Q: What chemical problem does this site on the Actinomadura DALR anticodon-binding domain-containing protein pose for a 76-residue minibinder?

Target: MRYAFARAAAVGRRARDFGMRGGRPVGLERPEEQALLALLGEMPGWARHGELSGFLVRLADGFHDVYERCPALPQGEEKPGAVHAARITLAEAARIALSNGLKMIGEIPRERL

Starting binder: MSKKEEEELEKLANESVHEGIDEVKEEVKKEKSEEEVEKMVEKIIKKLGLDSPKEKKQMKKILLGIGKTLFLLLNS

A: The binder must cover largely nonpolar helical surfaces while accommodating an arginine-bearing loop and other charged side chains nearby. All structures and binding outcomes here are computed, not measured.

Q: In the first trial, what's valine in place of the binder's Ile21 likely to do to binding?

A: Likely diminish it. On the first helix, Ile21 grazes the target's Thr89, Glu92 and Ile96. Valine, a carbon shorter, reaches only Ile96, suggesting that even light contact counts.

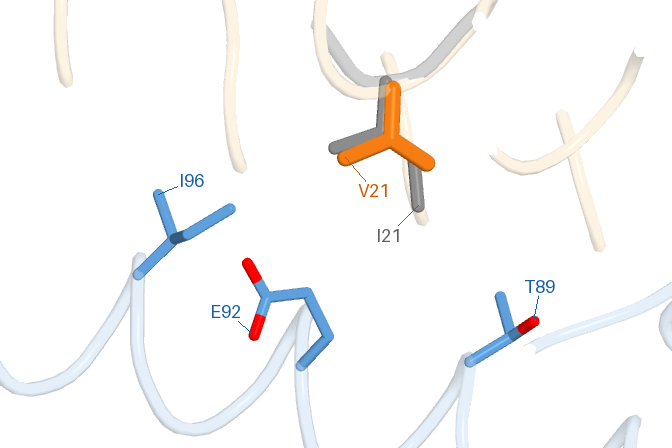
Valine in place of Ile21 near Thr89, Glu92 and Ile96, with the old side chain gray, the new orange and target residues blue. Each close-up shows one of several predicted models, with close polar atoms joined by dashes; the text goes by what most predictions agree on, which may be fewer bonds.

Q: Could leucine in place of Ile66 give the binder a tighter hold?

A: No, a far looser predicted hold. Ile66, on the third helix, rests against the target's Ala93 and Ile96, whereas the leucine variant has no reliable modelled placement. These are isomers, so shape probably matters.

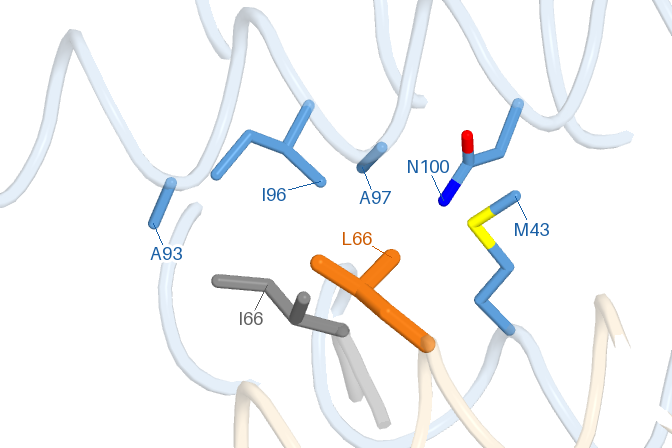
Leucine in place of Ile66, with the target's Ala93 and Ile96.

Q: Tell me plainly whether isoleucine in place of Leu73 helps or harms binding.

A: It harms predicted binding greatly. Near the third helix's end, Leu73 meets the target's Asn100, Lys103 and Met104. Isoleucine loses only Lys103, which hardly explains so large a drop.

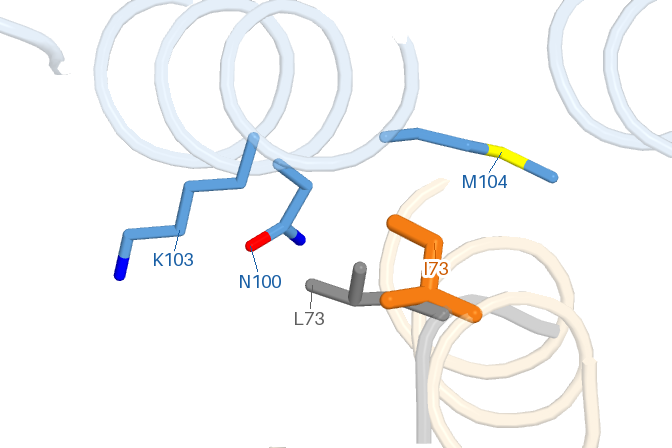
Isoleucine in place of Leu73, with the target's Asn100, Lys103 and Met104.

Q: How's binding affected by arginine in place of Lys61?

A: It isn't, really, in the prediction. Both long, positive side chains lean from the third helix onto the target's Leu37. Arginine also reaches Ala38, without evident benefit, so lysine stays.

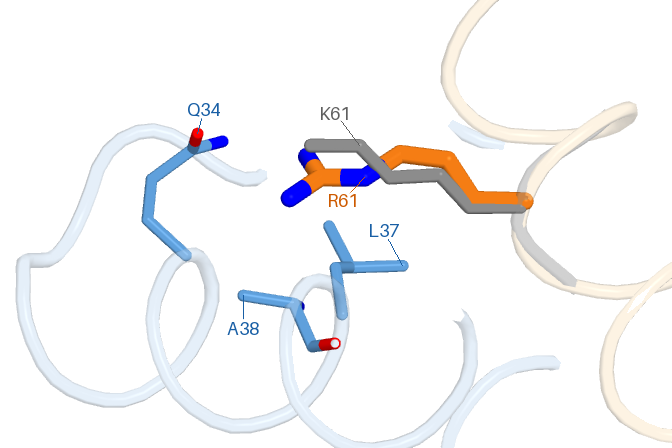
Arginine in place of Lys61, with the target's Leu37 and Ala38.

Q: I only have budget for variants that improve binding. Does tyrosine in place of Met59 qualify?

A: It doesn't; predicted binding goes down. Both touch the target's loop at Pro25, but the binder's Leu50 loses contact with the target's Arg24. A rigid ring may fit less easily than flexible methionine.

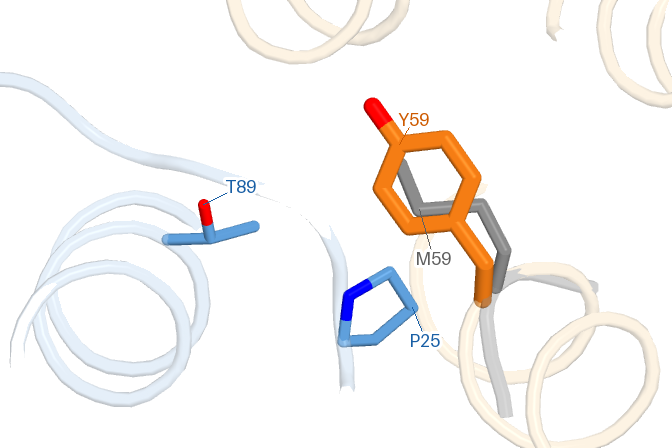
Tyrosine in place of Met59, with the target's Pro25.

Q: What are aspartate in place of Lys25 and phenylalanine in place of Leu73 likely to do together?

A: Likely diminish binding. Aspartate removes a positive charge near the target's Arg95, but only brushes Ile96, against which lysine lies. Phenylalanine keeps the target's Lys103 and Met104 but loses Asn100. Either replacement could be responsible.

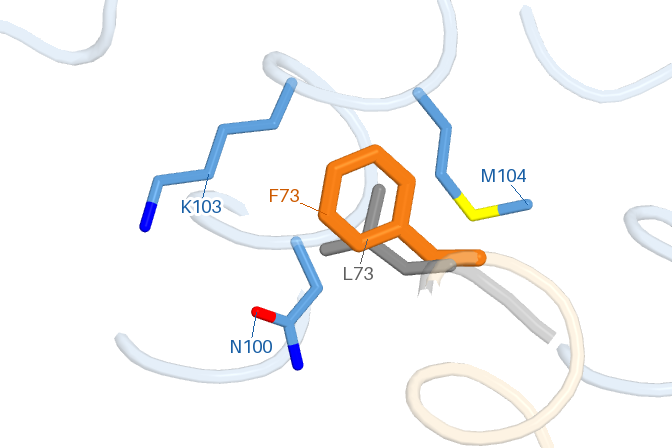
Phenylalanine in place of Leu73, with the target's Asn100, Lys103 and Met104.

Q: Could phenylalanine in place of Ile62 tighten the hold?

A: No, the predicted hold is far looser. Ile62, midway along the third helix, nestles against the target's Leu37 and Ala93. With phenylalanine no dependable arrangement emerges, perhaps because the ring is too bulky.

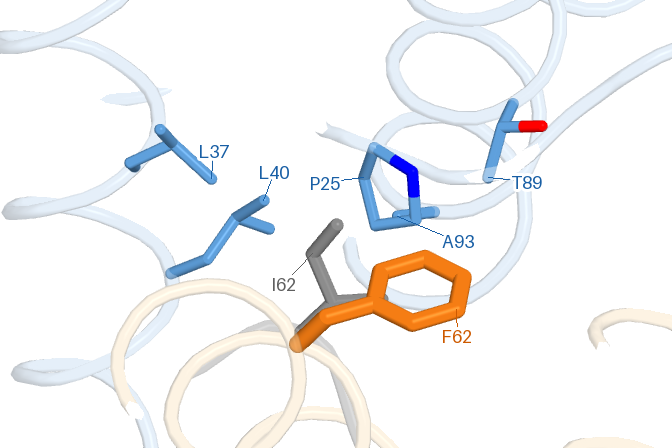
Phenylalanine in place of Ile62, with the target's Leu37 and Ala93.

Q: Does glycine in place of Gln58 help or harm?

A: It harms predicted binding. Gln58 lies against the target's Pro25 and Leu37, while glycine scarcely reaches Leu37. Losing the side chain probably leaves a gap and may loosen the third helix.

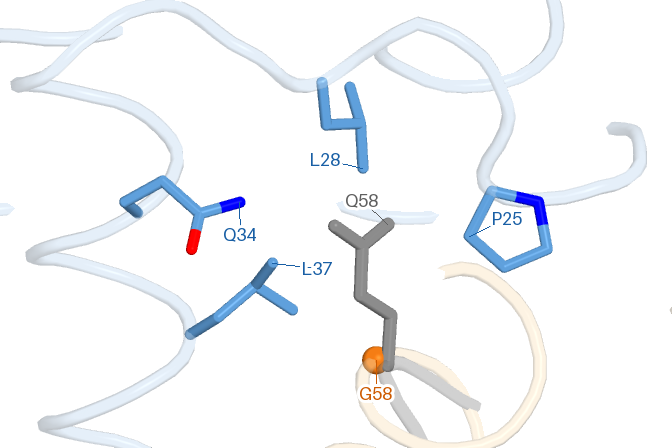
Glycine in place of Gln58, with the target's Pro25 and Leu37.

Q: How's binding affected by glutamate in place of Ile62?

A: Very negatively, as modelled. No trustworthy complex emerges, plausibly because burying a charge where isoleucine meets the target's Leu37 and Ala93 is costly. The starting design remains the running best.

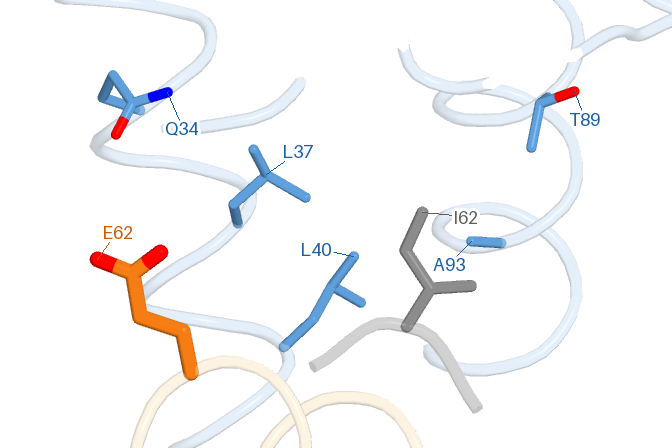
Glutamate in place of Ile62, laid onto the earlier design's pose beside the target's Leu37 and Ala93.

Q: Does phenylalanine in place of Leu72 qualify for my budget?

A: It qualifies; predicted binding goes up. Both residues sit late in the third helix, against the target's Pro44, Ala47 and Arg48, but the broad ring may cover them better. Phe72 joins the running best.

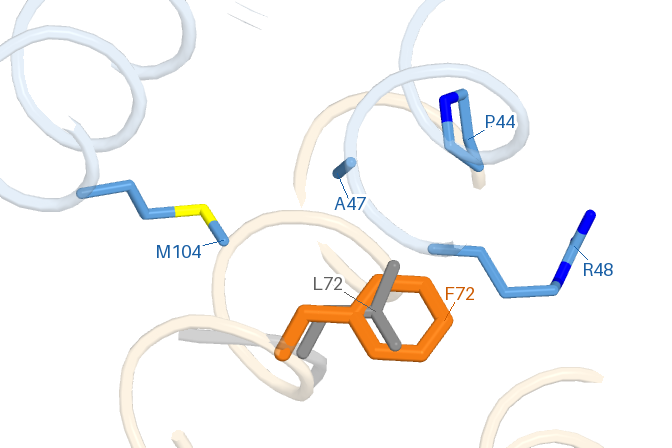
Phenylalanine in place of Leu72, with the target's Pro44, Ala47 and Arg48.

Q: What are methionine in place of Lys25 and asparagine in place of Leu73 likely to do?

A: Likely enhance binding. Methionine keeps lysine's contact with the target's Ile96 without placing a like charge near Arg95. Asparagine gives up the target's Lys103, keeps Met104 and hydrogen-bonds to Asn100. The binder's Ile62 loses the target's Ala93. Both replacements carry forward, though their contributions can't be separated.

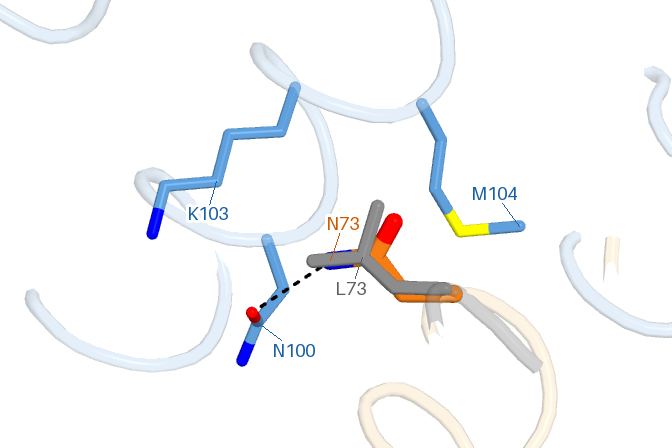
Asparagine in place of Leu73, with the target's Asn100, Lys103 and Met104.

Q: Could tyrosine in place of both Asp51 and Ile66 give a tighter hold?

A: No, a far looser one is predicted, with no credible placement. In the running best, Asp51 forms a salt bridge from a binder loop to the target's Arg24, and Ile66 meets Ala93 and Ile96. Lost charge, added bulk or both may be responsible.

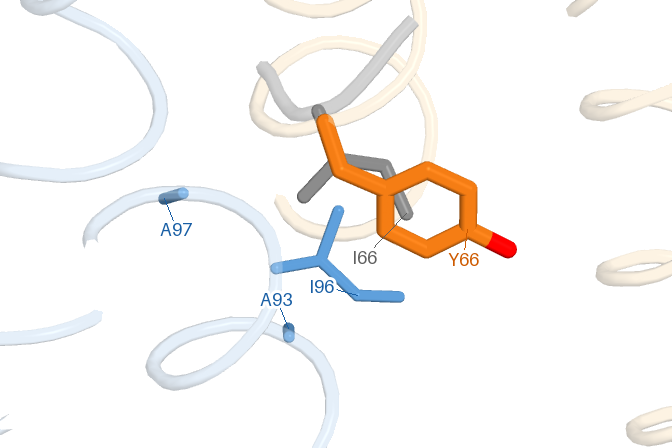
Tyrosine in place of Ile66, with the target's Ala93 and Ile96.

Q: Tell me plainly whether tyrosine in place of Lys54, with alanine in place of Lys61, helps or harms.

A: The pair greatly harms predicted binding. Tyrosine trades a salt bridge with the target's Glu29 for hydrogen bonds to Gln34 and the Leu28 backbone. Lys61 lies across the target's Leu37 and Gly41, whereas alanine only skims Leu37 and Leu40. The new bonds apparently can't offset the losses, but neither replacement is isolated.

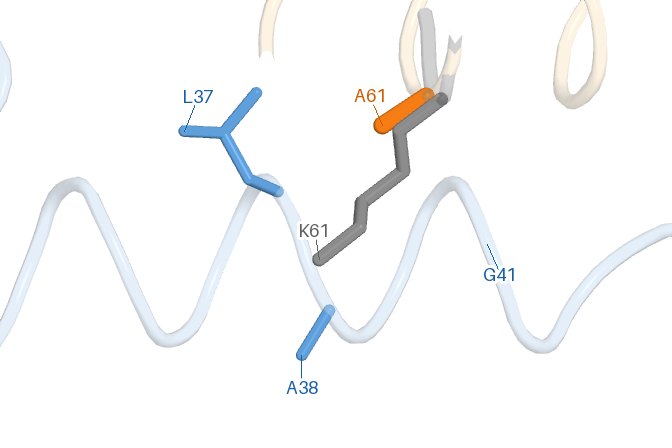
Alanine in place of Lys61, with the target's Leu37 and Gly41.

Q: How's binding affected by asparagine in place of His18?

A: Positively, in the prediction. On the first helix, histidine rests on the target's Arg21. Asparagine instead sits against Gly22 and hydrogen-bonds to its backbone, which a small amide may approach more easily. Asn18 joins the running best.

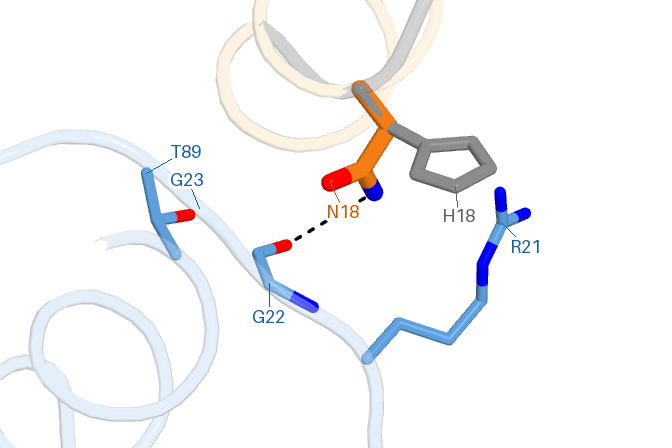
Asparagine in place of His18, with the target's Arg21 and Gly22.

Q: Does aspartate in place of Asn14 earn a share of my budget?

A: It doesn't; predicted binding is flat. Both touch the target's Gly23 and hydrogen-bond to the Arg24 backbone. Aspartate adds a salt bridge to Arg24, but the binder's Glu10 and Glu55 lose theirs, suggesting that the arginine merely changes partners. Asn14 stays.

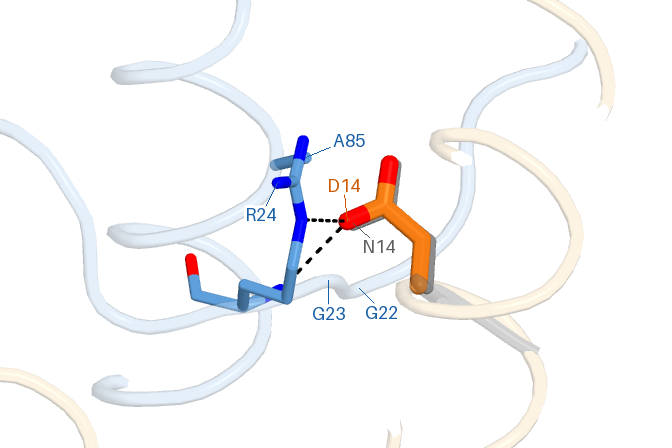
Aspartate in place of Asn14, with the target's Gly23 and Arg24.

Q: What's serine in place of Met25 likely to do?

A: Likely diminish binding. Serine hardly reaches the target's Ile96, which methionine covers, and the binder's Asn73 loses its hydrogen bond to the target's Asn100. Removing lysine's charge seems insufficient without a long side chain.

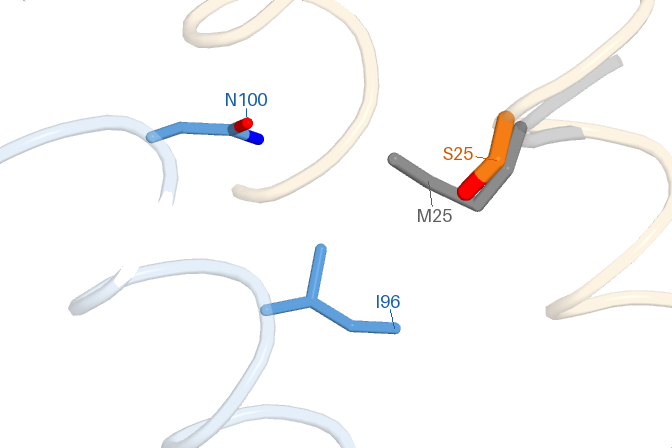
Serine in place of Met25, with the target's Ile96 and Asn100.

Q: Could lysine in place of Ala13 tighten the hold?

A: No, the predicted hold stays similar. Both residues touch the target's Arg24 from the first helix, and lysine gains no new partner. Ala13 stays.

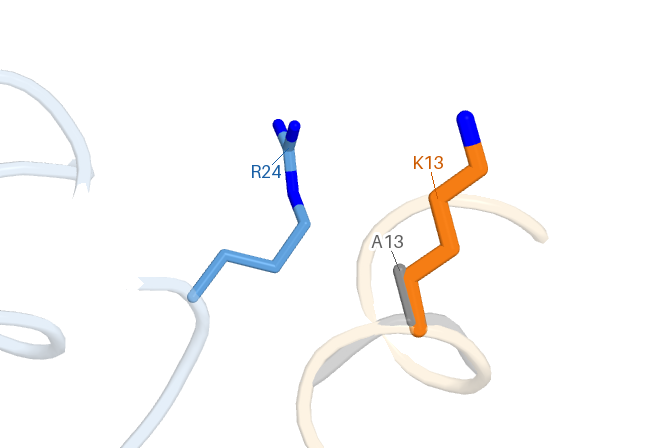
Lysine in place of Ala13, with the target's Arg24.

Q: Which design is best overall?

A: The one carrying Asn18, Met25, Phe72 and Asn73. It has a confidently modelled interface and far better predicted binding than the start.

Final binder: MSKKEEEELEKLANESVNEGIDEVMEEVKKEKSEEEVEKMVEKIIKKLGLDSPKEKKQMKKILLGIGKTLFFNLNS

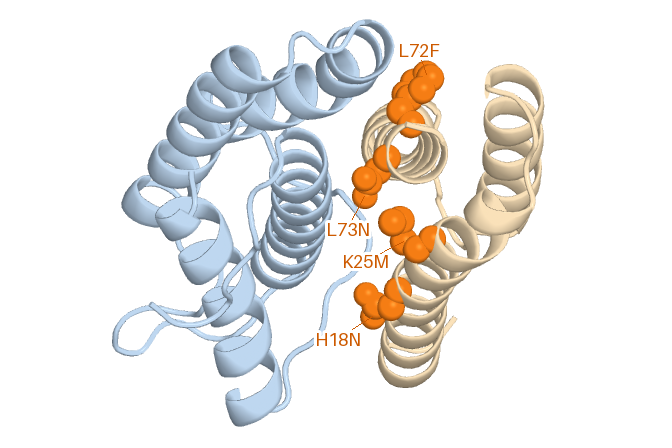
The final complex, with the target pale blue, the binder pale orange and side chains that differ from the start as orange spheres.

Q: What does this target want from a binder?

A: The predictions favor a closely fitted third helix, with Ile62 against the target's Leu37, Ile66 against Ala93 and Ile96, and an aromatic ring at binder position 72 over the target's Pro44, Ala47 and Arg48. The binder's Ile21, Met25, Gln58 and Lys61 appear to need their reach, and Met59 its flexibility.

Small amides suit binder positions 18 and 73, bonding to the target's Gly22 backbone and Asn100, though Asn73's gain comes only alongside Met25. The best design also keeps the binder's Glu10, Asp51 and Glu55 around the target's Arg24, and pairs the binder's Lys54 with the target's Glu29.

The predictions argue against a ring or negative charge at binder position 62, leucine at 66, isoleucine at 73, and shortening side chains that reach the target's Leu37 or Ile96. Another acid beside the target's Arg24 offers no clear gain.